A phenylalanine in a loop, flanked by helices bearing leucines and alanines, marked the site where a nanobody was modelled against peptidase M15A from Sphingobium lactosutens. Every structure and every verdict on binding here came from prediction, and none from experiment.

The target sequence, possibly a single domain of the protein: MTKLSSYFSLAEMTTTSTGLNNTPNNQQLAILTNTAQAMDAVRKLLGSSIRVNSGFRSAAVNRKVGGSPTSAHALGYAVDFVCPAFGDPMAICRAIVASGIKFDQLIMEKNRWVHISFDPRMRQQVLSWWGGAYKSGLVGK

The starting nanobody: DVQLQASGGGSVQAGGSLRLSCVASQNISSFLQLGWYRQVPGSQRERVALIIGDYKEYAGSVEGRFTISRDNAKNSIYLQMNNLKPEDSAVYYCRAITENDYWGQGTQVTVSS

Predicted structure:
Amino acid sequence: MTKLSSYFSLAEMTTTSTGLNNTPNNQQLAILTNTAQAMDAVRKLLGSSIRVNSGFRSAAVNRKVGGSPTSAHALGYAVDFVCPAFGDPMAICRAIVASGIKFDQLIMEKNRWVHISFDPRMRQQVLSWWGGAYKSGLVGK
Amino acid sequence: DVQLQASGGGSVQAGGSLRLSCVASQNISSFLQLGWYRQVPGSQRERVALIIGDYKEYAGSVEGRFTISRDNAKNSIYLQMNNLKPEDSAVYYCRAITENDYWGQGTQVTVSS
Repeated sequence: MTKLSSYFSLAEMTTTSTGLNNTPNNQQLAILTNTAQAMDAVRKLLGSSIRVNSGFRSAAVNRKVGGSPTSAHALGYAVDFVCPAFGDPMAICRAIVASGIKFDQLIMEKNRWVHISFDPRMRQQVLSWWGGAYKSGLVGK
Repeated sequence: DVQLQASGGGSVQAGGSLRLSCVASQNISSFLQLGWYRQVPGSQRERVALIIGDYKEYAGSVEGRFTISRDNAKNSIYLQMNNLKPEDSAVYYCRAITENDYWGQGTQVTVSS
């Protein structure tokens, strides 16, 4: 089992239900390793096991799941996850915002999962997908 | 290593109040998360309250009755428990998350009807 960080393995950061090859190249792996290390801070903050729904997506995987060609997942910067033992996605997002953890984008997705990315811009952008649209801030609970 | 010493438990009638204290062996101002959990025999520990910076969150069963607070000067966190119910009876544990995950030894709260 290849560990990318204290808490995250290559296998879980490349998980896919598509059946397609999801192997990062060397540059993508370096980015994904940094992303996994950044996720260690989120994991420590929440104090409970994180379930990664999606991390790195190869071009083929990204197309299959309907992802944008410019998706942060395709570069290895993004993670979709839940942490049921901590709370729902709204609670997770509120905790991350309160912690001061640096990120590019944090999205509360329909109160069903959290999307976080660590793109170099590091905008600290907080969004919600709620009611069929992206909205600024944490909306929908 | 951080050591946490919990205290303030005891026996009380339903409707009463207790204040739990937890003293850390180190400065707590930079800790990532501080919290209180409780456990009855045969069950998993459940989160009662947490504090991250200025953000506080409570379990639904205690919201409006319990208050978590911190005093960084005394390296202490507190749980004020008002309007106690028999179902609040448990061992209460404080938790501190830094680079590592630390737990206090627990303090027993017993609420009689």

Residues are numbered sequentially along each chain, without an antibody scheme. At the outset, the binder's Arg47 and Leu50 lay against that phenylalanine, the target's Phe86, while Ile52 and Tyr55 of CDR2 covered a helical face. The binder's Gln33 and Arg95 hydrogen-bonded to the target backbone at Leu45 and Gly47, respectively. Each round made replacements in the best design so far, the parent sequence, and was judged against it.

## Round 1: Position 32

Leu32→Tyr, in CDR1, brought a large predicted gain. Leucine had only grazed the target's Lys44 and Leu45, and tyrosine made no lasting contact at all. Elsewhere, the binder's Phe31 settled against the target's Ser99, and Tyr55 reached the target's Ala95, so the benefit may have been indirect. This became the parent sequence.

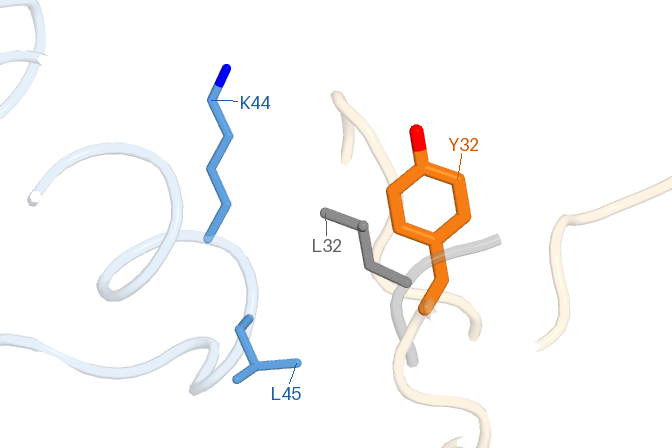
Leu32→Tyr near the target's Lys44 and Leu45, with the old side chain gray, the new one orange and target residues blue. Throughout, dashed lines are the polar contacts of just the one model drawn; the text goes by what most predictions agree on, which may be fewer bonds.

## Round 2: Position 32 again

Tyr32→Ile produced a large predicted loss. The nanobody could no longer be placed reliably. Since tyrosine had no stable contact to lose, the contacts left this unexplained.

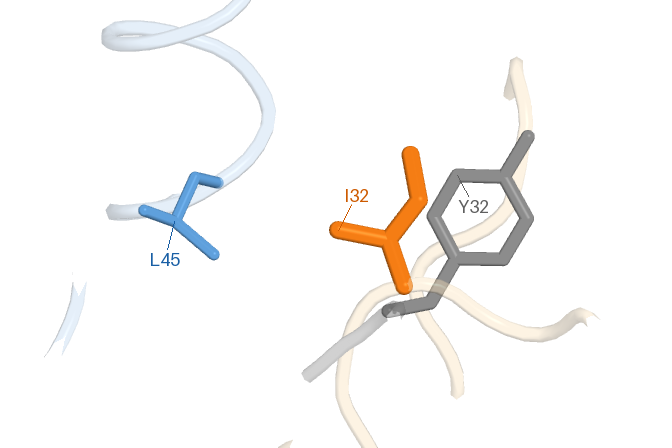
Tyr32→Ile beside the target's Leu45.

## Round 3: Position 50

With Leu50→Asn, in CDR2, the predicted loss was large. Leucine had rested on the target's Phe86, whereas the variant had no dependable binding position. A small polar amide was probably a poor substitute for hydrocarbon against that ring.

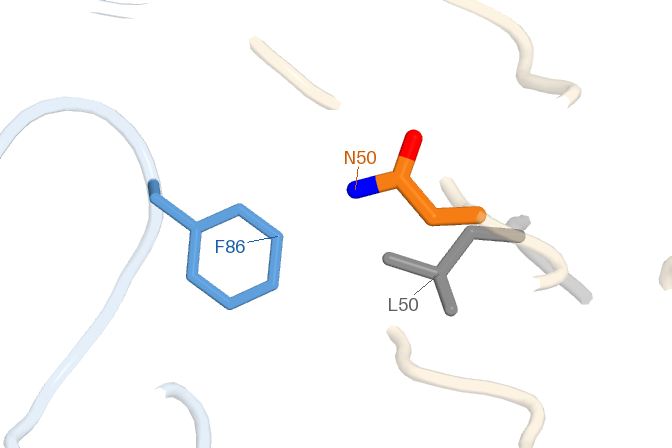
Leu50→Asn beside the target's Phe86.

## Round 4: Positions 32, 33 and 55

Tyr32→Ile/Gln33→Asn/Tyr55→Phe also gave a large predicted loss. In the parent sequence, Gln33 had bonded to the backbone of the target's Leu45, and Tyr55 had covered the target's Arg94, Ala95 and Ala98. The variant's placement was uncertain. Ile32 alone had already done as much, so little could be inferred about its companions.

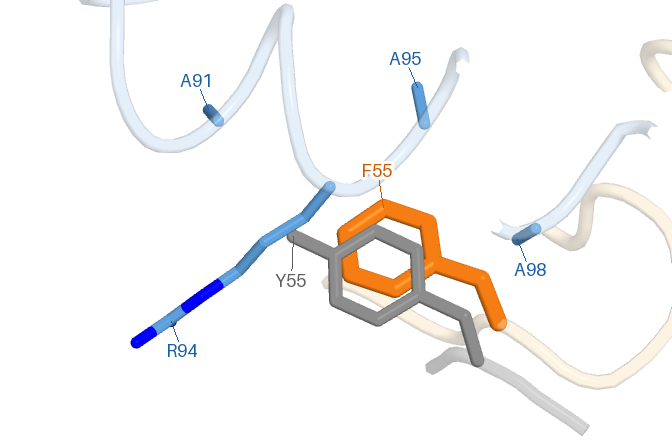
Tyr55→Phe with the target's Ala91, Arg94, Ala95 and Ala98.

## Round 5: Position 33

A large predicted loss followed Gln33→Met, in CDR1. No convincing complex formed. Methionine is similar in size to glutamine but lacks its amide, which suggested that the hydrogen bond to the target's Leu45 backbone mattered.

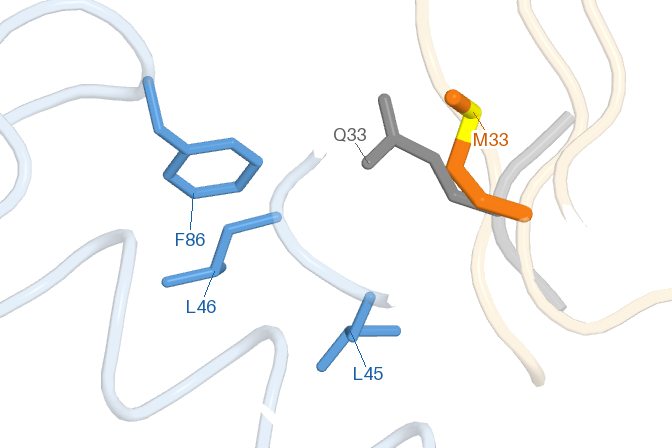
Gln33→Met, laid onto the parent's pose, near the target's Leu45, Leu46 and Phe86.

## Round 6: Positions 31, 57 and 95

Phe31→Asn/Glu57→Asp/Arg95→Ala came out as a large predicted loss. Phe31 had leaned on the target's Ser99, while Glu57 and Arg95 had brushed the target's Ala91 and Gly47, respectively. All three side chains shrank and the binding position became unclear, but no single replacement could be blamed.

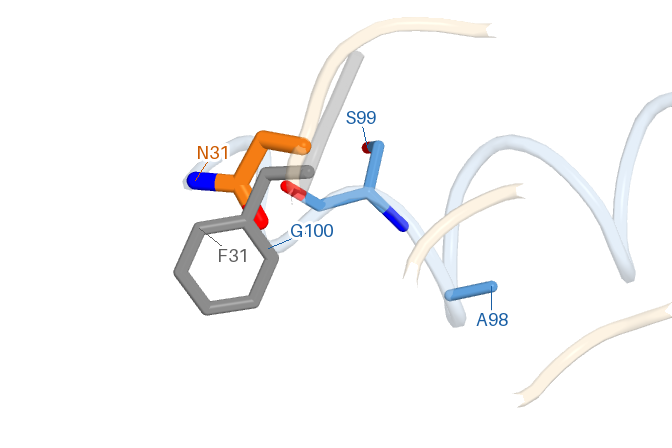
Phe31→Asn, superimposed on the parent's pose, near the target's Ala98, Ser99 and Gly100.

## Round 7: Positions 31, 52 and 95

For Phe31→Tyr/Ile52→Tyr/Arg95→Lys, the result was a large predicted loss. Ile52 had nestled among the target's Leu45, Ala95, Ala98 and Ser99, and the variant found no trustworthy fit. Tyrosine may have crowded that space, though the added hydroxyl at 31 or the altered basic group at 95 could also have contributed.

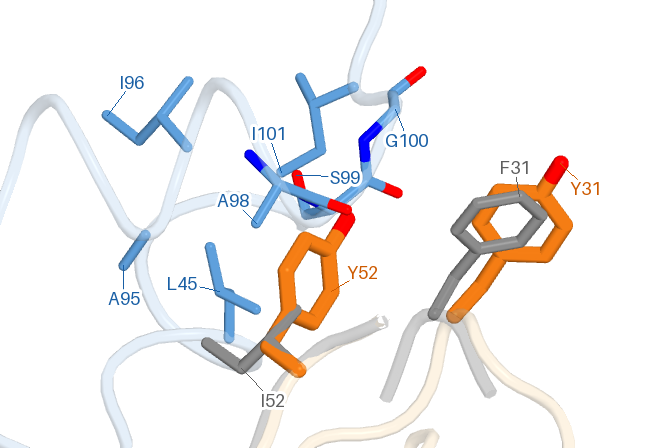
Ile52→Tyr and Phe31→Tyr, laid onto the parent's pose, near the target's Leu45, Ala95, Ala98 and Ser99.

## Round 8: Positions 32, 55 and 57

Tyr32→Ile/Tyr55→Phe/Glu57→Leu delivered a large predicted gain. Ile32 now pressed against the target's Lys44 and Leu45. Phe55 covered the target's Ala91, Arg94 and Ala95, trading Ala98 for Ala91. Where glutamate had skimmed Ala91, Leu57 lay against both it and the target's Phe86. The binder's Phe31 lost its contact with Ser99.

Ile32 and Phe55 had both appeared in round 4, which made Leu57 a plausible key: it put hydrocarbon in place of a charge beside a nonpolar patch. It was never introduced alone, however, so the gain belonged to the combination. All three were carried into the new parent sequence.

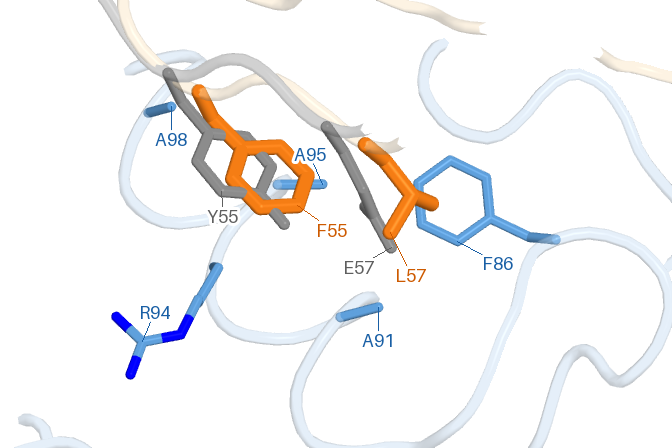
Tyr55→Phe and Glu57→Leu with the target's Phe86, Ala91, Arg94, Ala95 and Ala98.

## Round 9: Positions 32, 55 and 56

Ile32→Asn/Phe55→Tyr/Lys56→Glu led to a large predicted loss. The nanobody's placement became unreliable. Lys56 had made no sustained contact, but Ile32 and Phe55 both had, and making them more polar may have weakened their packing. The charge reversal at 56 could not be ruled out.

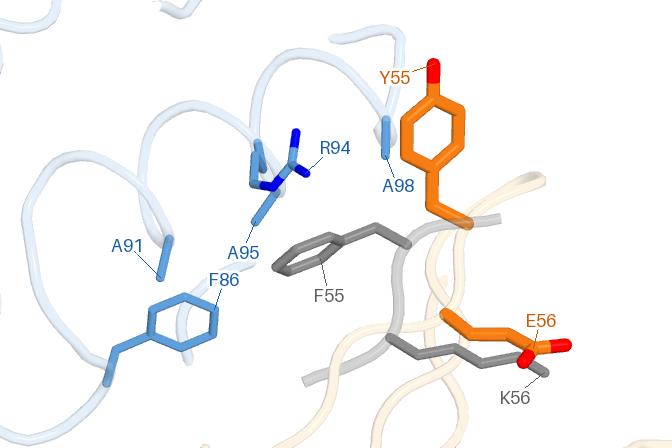
Phe55→Tyr and Lys56→Glu with the target's Phe86, Ala91, Arg94, Ala95 and Ala98.

## Round 10: Positions 33, 56 and 99

Gln33→Asn/Lys56→Thr/Glu99→Asp left predicted binding about level. Asn33 kept the hydrogen bond to the target's Leu45 backbone, consistent with an amide being what counted there. Thr56, like lysine, stayed off the target. In CDR3, Glu99 had formed a salt bridge with the target's Lys44, which Asp99 only brushed. The parent sequence was retained.

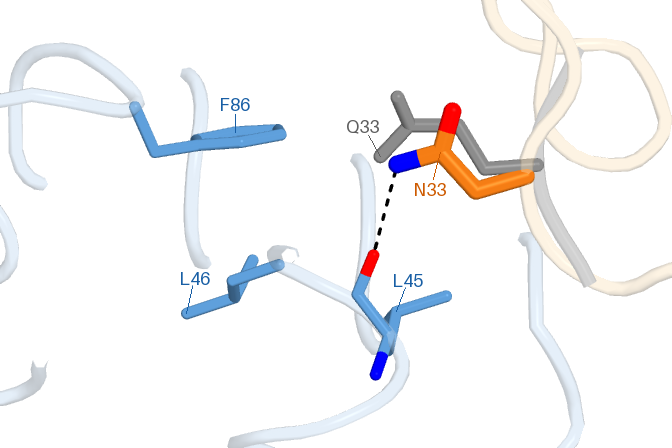
Gln33→Asn near the target's Leu45, Leu46 and Phe86.

## Round 11: Position 99

On its own, Glu99→Asp made no appreciable predicted difference. This time aspartate preserved the salt bridge with the target's Lys44, so either acid apparently served. Glutamate stayed.

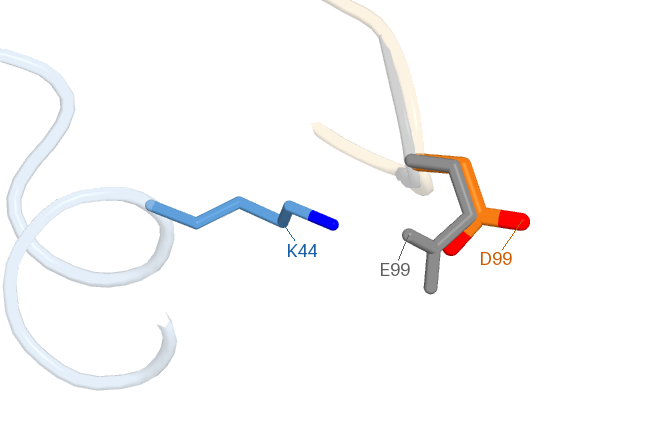
Glu99→Asp beside the target's Lys44.

## Round 12: Position 99 again

Glu99→Trp incurred a large predicted loss. The salt bridge gave way to a glancing contact with the target's Lys44. Because that bridge had lapsed without cost in round 10, tryptophan's bulk or the removal of the negative charge probably mattered beyond the bridge itself.

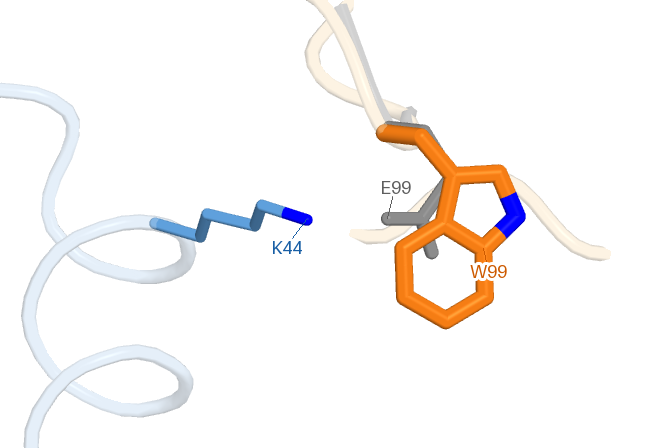
Glu99→Trp beside the target's Lys44.

## Round 13: Positions 52, 97 and 99

A large predicted loss accompanied Ile52→Val/Ile97→Ala/Glu99→Gln. Ile52 had by now spanned the target's Leu45, Phe86, Ala95, Ala98 and Ser99, while Ile97 had lightly touched the target's Lys44, Leu45 and Gly47. The variant settled nowhere convincingly. Trimming both isoleucines and neutralizing the acid offered several possible causes, none separable.

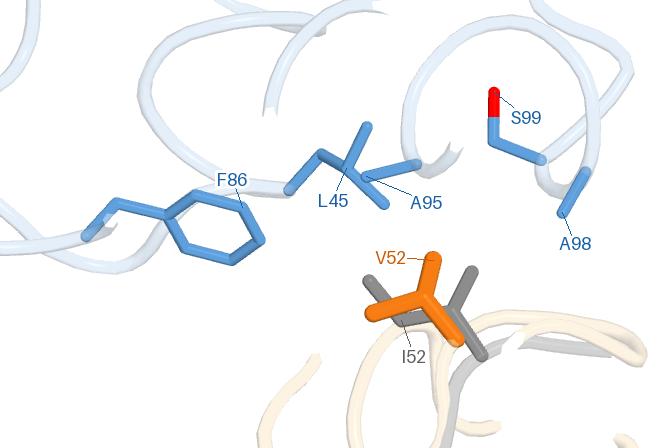
Ile52→Val, superimposed on the parent's pose, among the target's Leu45, Phe86, Ala95, Ala98 and Ser99.

## Round 14: Position 57

Leu57→His resulted in a large predicted loss. Histidine only skimmed the target's Phe86 and Ala91, which leucine had covered, and new packing between the binder's Arg47 and Phe86 did not compensate. A flat, polar ring seemed ill suited to this patch.

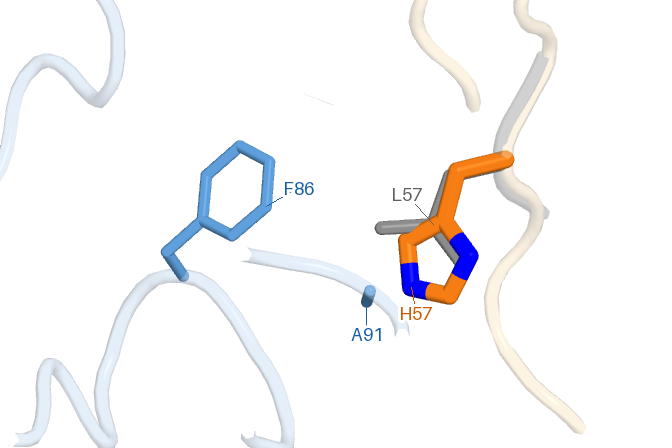
Leu57→His beside the target's Phe86 and Ala91.

## Round 15: Position 57 again

With Leu57→Tyr, the predicted loss was again large. Leucine's contacts with the target's Phe86 and Ala91 gave way to an uncertain placement. Taken with histidine and the earlier glutamate, this suggested a preference for a compact aliphatic side chain.

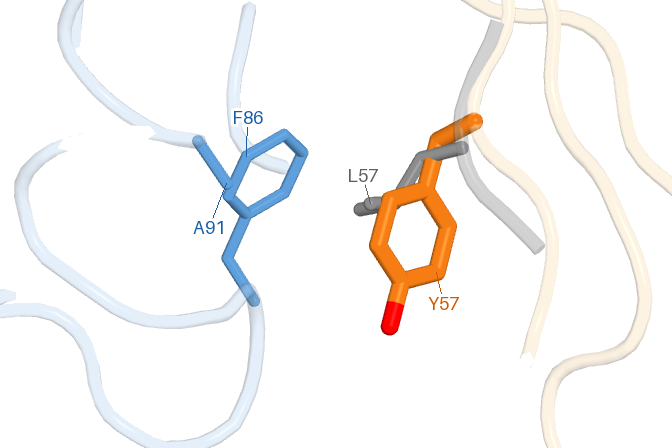
Leu57→Tyr beside the target's Phe86 and Ala91.

## What the predictions favored

The best design came from round 8, with a confidently modelled interface and a large predicted gain over the start, from which it differed by Leu32→Ile/Tyr55→Phe/Glu57→Leu.

Its sequence: DVQLQASGGGSVQAGGSLRLSCVASQNISSFIQLGWYRQVPGSQRERVALIIGDFKLYAGSVEGRFTISRDNAKNSIYLQMNNLKPEDSAVYYCRAITENDYWGQGTQVTVSS

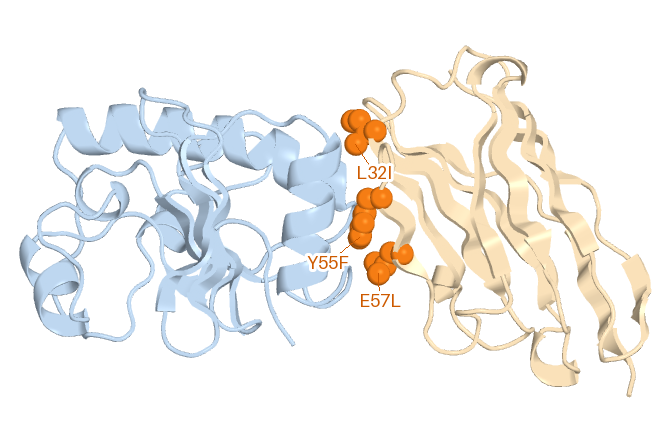
The final complex, with the target pale blue, the binder pale orange and the side chains that differ from the start as orange spheres.

The predictions favored a nonpolar CDR2 surface: Leu50 and Leu57 against the target's Phe86, Ile52 between its Leu45 and Ala95, and Phe55 along its Ala91, Arg94 and Ala95. The binder's Ile32 fitted against Lys44 and Leu45, but was favored only alongside Phe55 and Leu57.

Around that core, the models favored an amide at binder position 33 for the target's Leu45 backbone and an acid at 99 facing its Lys44. The binder's Arg47 and Arg95 bonded to the backbone at Phe86 and Gly47, though neither was tested alone. The clearest choices to avoid were asparagine at 50, methionine at 33, tryptophan at 99, and histidine or tyrosine at 57.